The target is a Trm112p-like protein from Bacteroidota.

Target sequence: MKKDLINKLCCPFDKNELELQIFAEDLSEDIREGILICPSCKRYYPIIHGIPIMSPDEYREKELELPIINRWKNQLKTSTVENFRVIEK

Starting antibody Fv, numbered sequentially along each chain: VH: EVQLLESGGGLVQPGGSLRLSCAASGFTVSSAWMSWVRQAPGKGLEWVSAITRKGRYTYYADSVKGRFTISRDNSKNTLYLQMNSLRAEDTAVYYCVKEDFKSTPEKEIYTASWGRGTTVTVSS VL: QSVLTQPPSVSEAPGQRVTIACSGSSSKTRLYLVSWYQQLPGKAPTLLIYYNKKRPSGVSDRFSGSKSGTSASLAISGLQSEDEADYYCAAFDFIKSLDVFGGGTKVTVL

Here is the predicted structure of the unmutated complex.
Amino acid sequence: MKKDLINKLCCPFDKNELELQIFAEDLSEDIREGILICPSCKRYYPIIHGIPIMSPDEYREKELELPIINRWKNQLKTSTVENFRVIEK
Amino acid sequence: EVQLLESGGGLVQPGGSLRLSCAASGFTVSSAWMSWVRQAPGKGLEWVSAITRKGRYTYYADSVKGRFTISRDNSKNTLYLQMNSLRAEDTAVYYCVKEDFKSTPEKEIYTASWGRGTTVTVSS
Amino acid sequence: QSVLTQPPSVSEAPGQRVTIACSGSSSKTRLYLVSWYQQLPGKAPTLLIYYNKKRPSGVSDRFSGSKSGTSASLAISGLQSEDEADYYCAAFDFIKSLDVFGGGTKVTVL
Repeated sequence: MKKDLINKLCCPFDKNELELQIFAEDLSEDIREGILICPSCKRYYPIIHGIPIMSPDEYREKELELPIINRWKNQLKTSTVENFRVIEK
Repeated sequence: EVQLLESGGGLVQPGGSLRLSCAASGFTVSSAWMSWVRQAPGKGLEWVSAITRKGRYTYYADSVKGRFTISRDNSKNTLYLQMNSLRAEDTAVYYCVKEDFKSTPEKEIYTASWGRGTTVTVSS
Repeated sequence: QSVLTQPPSVSEAPGQRVTIACSGSSSKTRLYLVSWYQQLPGKAPTLLIYYNKKRPSGVSDRFSGSKSGTSASLAISGLQSEDEADYYCAAFDFIKSLDVFGGGTKVTVL
């Protein structure tokens, strides 16, 4: 997914601009892996295979997401995630 | 009290241009998600355009993309919609809409405030 | 193009209950922040329901909202003549960063 398109995405819950962190790009510099974080409500939306997971909490699959989030733990500055939100510690 | 007053509507020929204004009072336009919604005669509502609180990004419905431009002037506390290459299907009442989002320890709160609308008629 | 489908009209006698369905056109459309708006004749729309089921301050508890899957519903209990209006569902299209409306439902009180 192109960086310009991802930068225009808003938090589905409060329409705040999201903070993007990129973990992997392809050869065309399209984002393959990353995370979008709302600075207000602290909800996070992972980018997996170039697709941001922007579904409401009740439609997200925690068990499928957590192994991927754990793979990024060294690049994330936060110590944990809970209920699809980042917890700073 | 929040108030939104649209102006600049009128009769215009196809291919013409109009600039709509929305004068805001009771809040600062840069503090809210601002948008334009239209309603064709006897038809439903359509979100046309929106601008982020910081004004960094703008969004358009596919039906108006490339023809309409949303903007604002923070010093005048006013939202604008520049409409170019107007078509008969753009005939509608145009509403200015303010959306506001607040979180409290107990609740997430959302409000939406609408102006009275301004009428645009595109006719030969 | 409306992403959300509503019945064009519903009618009921005073004191009865009406339900208005709002359906998504595709499971691939990720619709958040389902809202409901009331539009009285000749007036601008006003917010009745936000975040699927929450009521703004001052909105009667005769109005209730629910959502399941790609479907949402507005219920009006104890129908009154002043409820005669058009009702619109709306949801956020996060790809376009813009709300989309249903086609609207005219409620007639018999």

All structures here are computed, as is every verdict on whether a change strengthens, weakens or maintains binding; nothing was measured.

## Mutant 1

Q: Light-chain Leu31 grazes target Pro56, and Phe92 packs against target Pro12 and Lys15. What does L31A/F92W do?

A: The mutant is predicted to bind more tightly and becomes the parent. Ala31 barely reaches the target, while Trp92 keeps both partners. Its larger ring may cover them better, though neither change is tested alone.

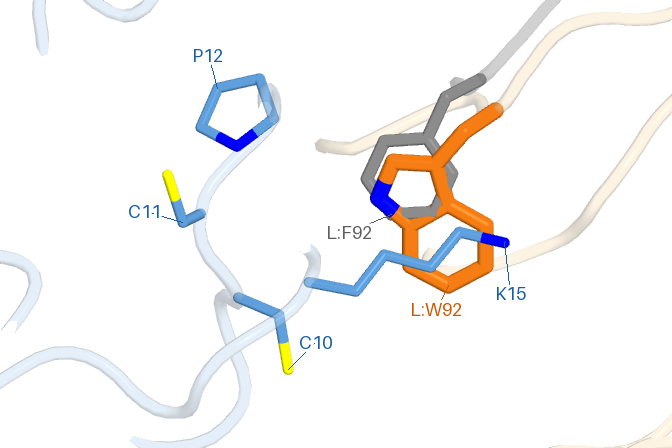
Light-chain F92W near target Pro12 and Lys15, with the old side chain gray, the new orange and the target blue. These views use one predicted model apiece and draw its polar contacts as dashes; some don't hold up in repeat predictions, and the text doesn't count them.

## Mutant 2

Q: Heavy-chain Tyr59 packs on target Lys8 and hydrogen-bonds to its backbone, and Phe101 covers target Phe13, Asp14 and Lys15. Light-chain Leu33 touches target Phe13 and Pro56. How does heavy-chain Y59Q/F101L with light-chain L33R fare?

A: Computed binding goes down sharply. Gln59 keeps only the hydrogen bond, Leu101 loses Phe13, and Arg33 loses Pro56. Reduced packing is the likely cost.

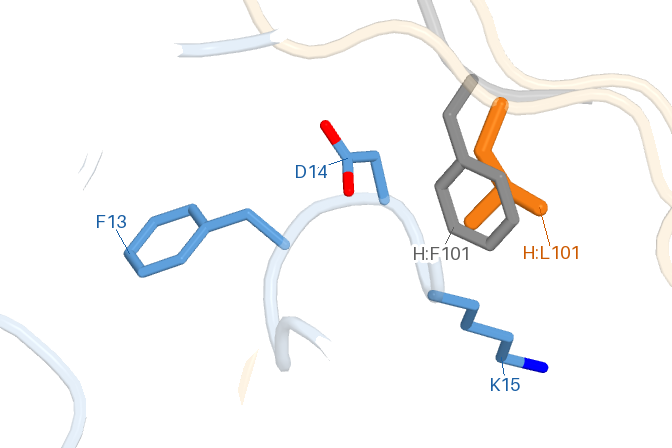
Heavy-chain F101L beside target Phe13, Asp14 and Lys15.

## Mutant 3

Q: Heavy-chain Trp33 rests on target Cys10 and Lys15, and light-chain Asp99 forms a salt bridge with that lysine. What follows from heavy-chain W33E with light-chain D99Q?

A: This is a far poorer predicted binder. Glu33 loses Cys10, Gln99 offers Lys15 only a hydrogen bond, and heavy-chain Arg53 releases the target backbone. The combination may unsettle the site around Lys15.

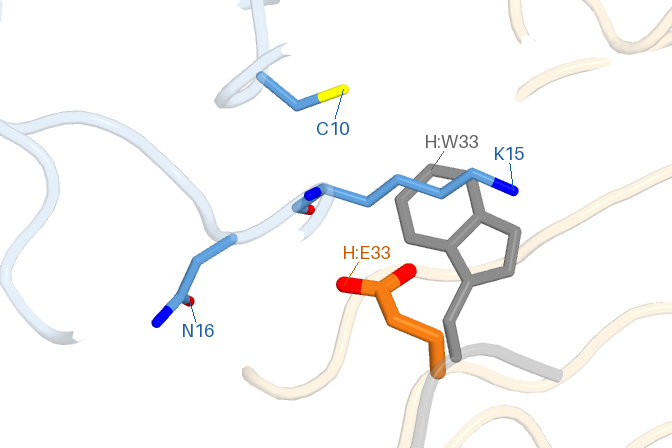
Heavy-chain W33E near target Cys10 and Lys15.

## Mutant 4

Q: Heavy-chain Arg56 and Glu108 form salt bridges with target Glu17 and Arg43, respectively. What is the effect of R56G/E108Q?

A: The mutant is predicted to bind more weakly. Gly56 makes no lasting contact, while Gln108 hydrogen-bonds to Arg43 and touches target Cys41. Lost charge pairing is a plausible cause, as is a more flexible glycine-containing loop.

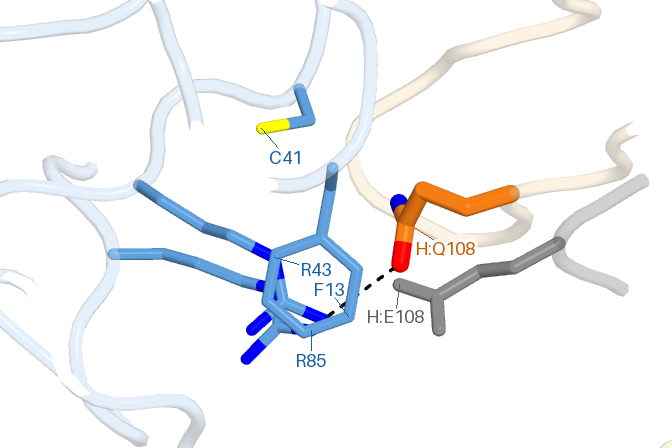
Heavy-chain E108Q near target Cys41 and Arg43.

## Mutant 5

Q: Heavy-chain Trp33 contacts target Cys10 and Lys15, and Glu108 pairs with target Arg43. What about W33D/E108I?

A: Computed binding is about unchanged, and the parent stays. Asp33 hardly reaches Lys15, but Ile108 packs against target Phe13 and Cys41, perhaps offsetting the losses. Neither the tryptophan nor this salt bridge appears indispensable.

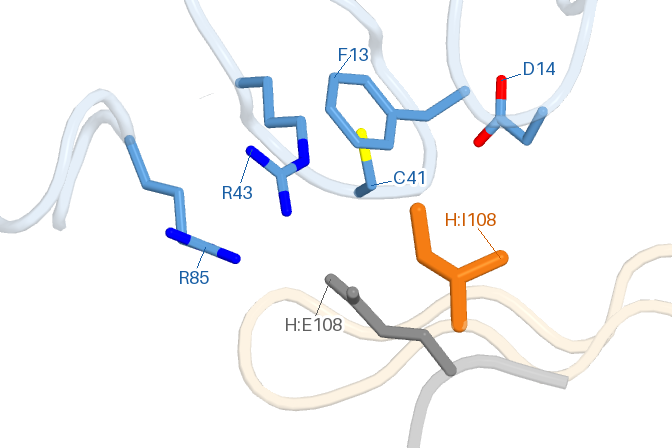
Heavy-chain E108I near target Phe13, Cys41 and Arg43.

## Mutant 6

Q: Heavy-chain Lys54 lies against target Glu17, while Thr111 has no steady target contact. How does K54S/T111S compare?

A: It is superior by the score and becomes the parent. Ser54 hydrogen-bonds to Glu17, and Ser111 makes no lasting contact. A short hydroxyl side chain may suit this carboxylate better than a flexible lysine, though Ser111 could contribute indirectly.

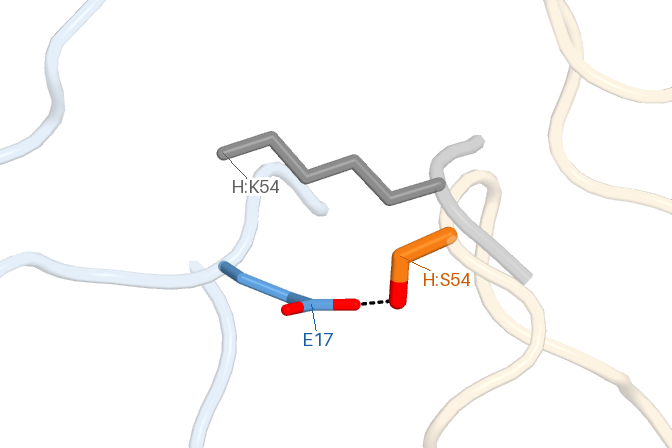
Heavy-chain K54S beside target Glu17.

## Mutant 7

Q: Heavy-chain Tyr57 packs on target Asn7, Lys8 and Glu17 and hydrogen-bonds to the Asn7 backbone. Light-chain Arg30 touches target Tyr59. What happens with heavy-chain Y57L and light-chain R30S?

A: Predicted binding stays roughly level, so the parent is kept. Leu57 retains Lys8 and Glu17, while Ser30 loses contact. Heavy-chain Arg56 takes over the bond to Asn7, which may compensate.

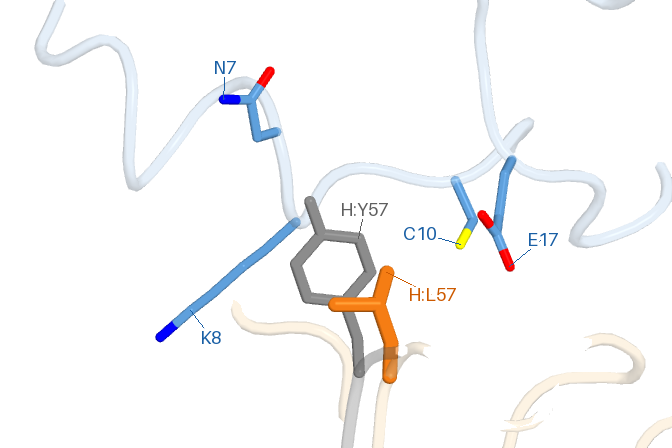
Heavy-chain Y57L near target Asn7, Lys8 and Glu17.

## Mutant 8

Q: Heavy-chain Ser54 hydrogen-bonds to target Glu17, and light-chain Trp92 covers target Cys10, Cys11, Pro12 and Lys15. Where does heavy-chain S54E with light-chain W92E lead?

A: The mutant is predicted to bind much worse. Glu92 gains a salt bridge to Lys15 but gives up the ring's packing, and Glu54 leaves Glu17, possibly repelled. The new charge pair seems unable to repay these losses.

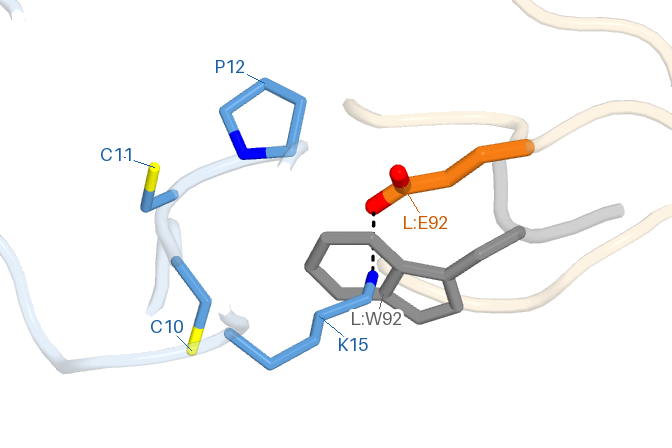
Light-chain W92E near target Cys10, Cys11, Pro12 and Lys15.

## Mutant 9

Q: Heavy-chain Phe101 covers target Phe13, Asp14 and Lys15. Light-chain Ala31 touches target Ser55, and Phe94 meets target Pro12 and Met54. What comes of heavy-chain F101Y with light-chain A31G/F94P?

A: Computed binding goes up, making this the parent. Tyr101 keeps the packing and adds a hydrogen bond to Lys15, while Gly31 only skims the target. Pro94 retains both partners, and neighboring Ile95 gains target Pro52. These additions may outweigh Lys15's lost salt bridges to heavy-chain Glu99 and light-chain Asp99, but no single change can be credited.

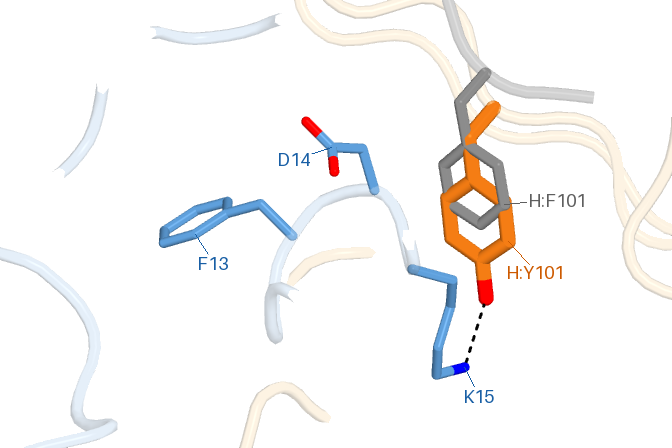
Heavy-chain F101Y beside target Phe13, Asp14 and Lys15.

## Mutant 10

Q: Heavy-chain Tyr101 spans target Phe13 to Lys15, and light-chain Leu33 touches target Phe13 and Pro56. How does heavy-chain Y101E with light-chain L33Y do?

A: It is far inferior by the score. Tyr33 keeps the leucine's partners, but Glu101 loses Lys15 and sits close to target Asp14, which heavy-chain Ser103 releases. Repulsion between the acids probably contributes.

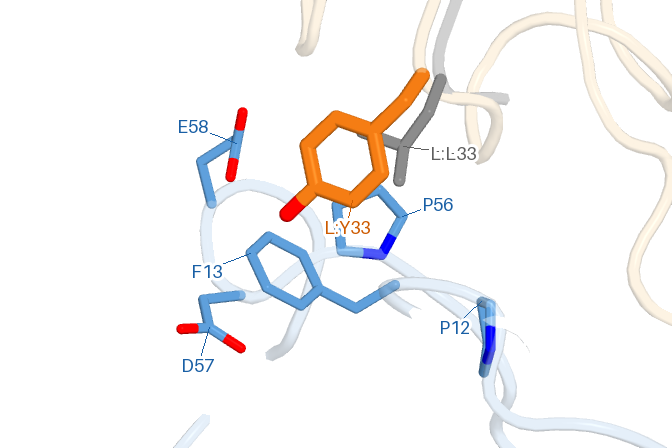
Light-chain L33Y near target Phe13 and Pro56.

## Mutant 11

Q: Heavy-chain Ser54 bonds to target Glu17, while Glu108 touches target Phe13 and pairs with target Arg43. What does S54D/E108D bring?

A: Predicted binding is much weaker. Asp108 keeps the salt bridge but loses Phe13. Asp54 puts negative charge beside Glu17, which heavy-chain Thr52 and Tyr57 both release, suggesting electrostatic repulsion.

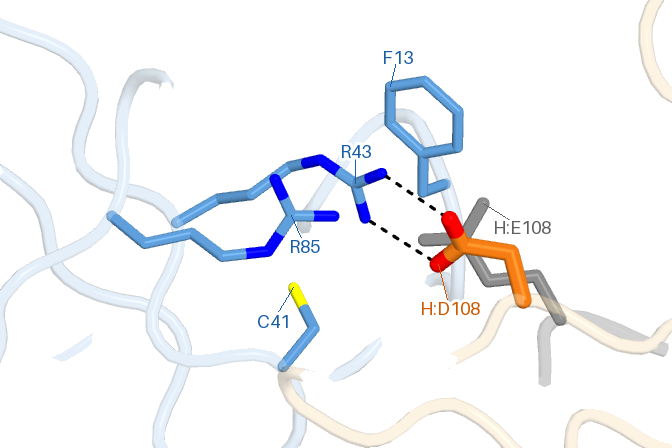
Heavy-chain E108D near target Phe13 and Arg43.

## Mutant 12

Q: Heavy-chain Tyr57 and Tyr59 both pack on target Lys8 and bond to the backbone of target Asn7 and Lys8, respectively. What is the result of Y57K/Y59R?

A: Computed binding drops steeply. Both new residues hydrogen-bond to the target backbone, but Lys57 loses Lys8, as does heavy-chain Thr58. Flexible, positive side chains probably suit this lysine's surroundings less well than rings do.

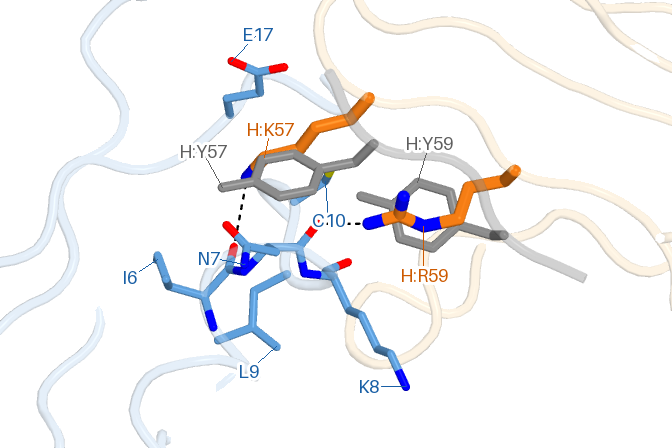
Heavy-chain Y57K/Y59R near target Ile6, Asn7, Lys8 and Glu17.

## Mutant 13

Q: Heavy-chain Tyr59 holds target Lys8, and light-chain Trp92 packs on target Lys15. How does heavy-chain Y59T with light-chain W92Y compare?

A: The mutant is a poorer predicted binder. Tyr92 still meets Lys15, but Thr59 seems too short to reach Lys8, and heavy-chain Thr58 loses its backbone bond there too.

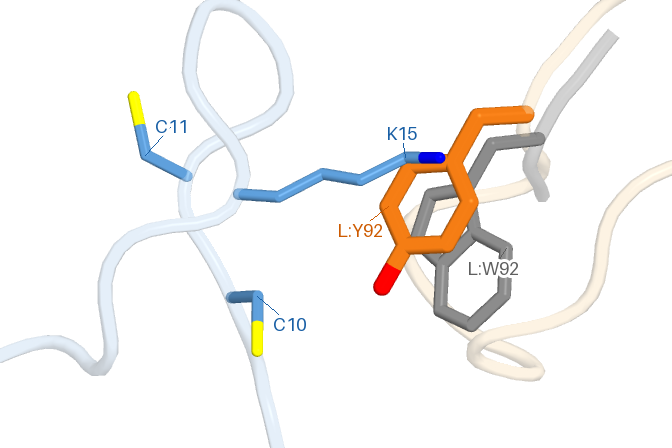
Light-chain W92Y near target Cys10, Cys11 and Lys15.

## Mutant 14

Q: Heavy-chain Tyr101 covers target Phe13 to Lys15, and light-chain Arg30 touches target Tyr59. What about heavy-chain Y101D with light-chain R30G?

A: This mutant is predicted to bind worse. Asp101 merely brushes target Asp14, and Gly30 has no steady contact. Since Arg30 was replaced in mutant 7 without net cost, the missing ring is the likelier cause.

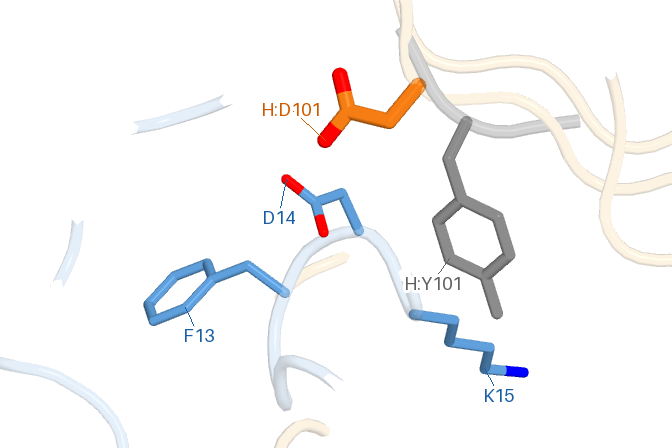
Heavy-chain Y101D beside target Phe13, Asp14 and Lys15.

## Mutant 15

Q: Heavy-chain Thr52 hydrogen-bonds to target Glu17, and light-chain Leu33 touches target Phe13 and Pro56. What does heavy-chain T52V with light-chain L33R do?

A: Computed binding goes down. Val52 touches Glu17 but has no hydroxyl to bond with it, and Arg33 again loses Pro56. Either loss could be responsible.

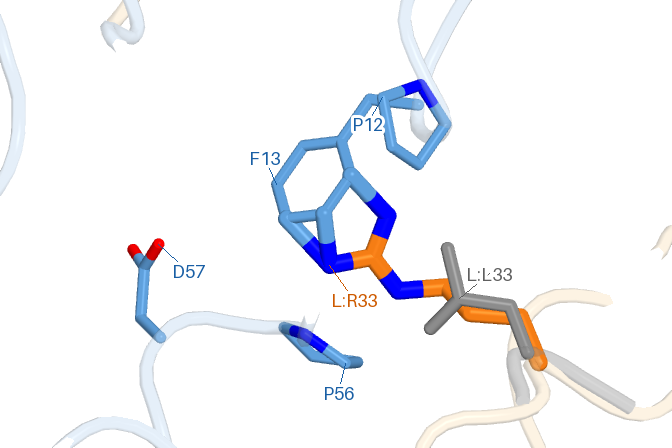
Light-chain L33R near target Phe13 and Pro56.

## What the predictions favor

The best design is mutant 9, predicted to bind far more tightly than the start. It carries heavy-chain K54S/F101Y/T111S and light-chain L31G/F92W/F94P.

Final sequence: VH: EVQLLESGGGLVQPGGSLRLSCAASGFTVSSAWMSWVRQAPGKGLEWVSAITRSGRYTYYADSVKGRFTISRDNSKNTLYLQMNSLRAEDTAVYYCVKEDYKSTPEKEIYSASWGRGTTVTVSS VL: QSVLTQPPSVSEAPGQRVTIACSGSSSKTRGYLVSWYQQLPGKAPTLLIYYNKKRPSGVSDRFSGSKSGTSASLAISGLQSEDEADYYCAAWDPIKSLDVFGGGTKVTVL

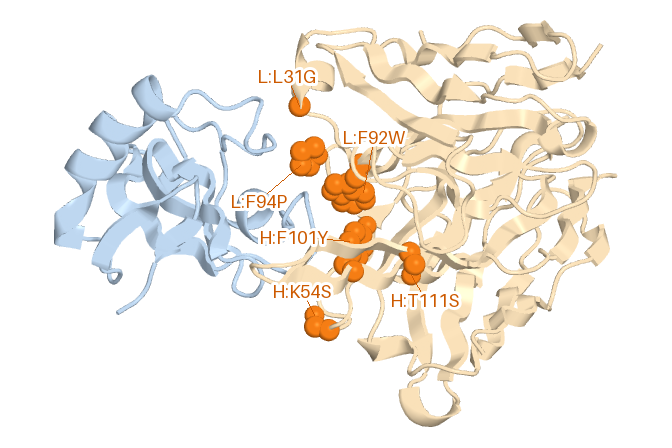
The final complex, with the target pale blue, the binder pale orange and the changed side chains as orange spheres.

The predictions favor aromatic packing on the target loop from Cys10 to Lys15, supplied by heavy-chain Tyr101 and light-chain Trp92. They favor hydroxyls at heavy-chain 52 and 54 for target Glu17, and tyrosine at heavy-chain 59 for target Lys8. Nonpolar light-chain Leu33, Pro94 and Ile95 suit the patch formed by target Pro12, Phe13, Pro52, Met54 and Pro56. Heavy-chain 57 and 108 appear more tolerant, accepting leucine and isoleucine, respectively, alongside other changes.

Because every mutant combines changes, these preferences are inferences. The predictions disfavor acids at heavy-chain 54 and 101, near target Glu17 and Asp14, as well as arginine at light-chain 33 and paired positive charges beside target Lys8. They also argue against trading the ring at light-chain 92 for a salt bridge to target Lys15.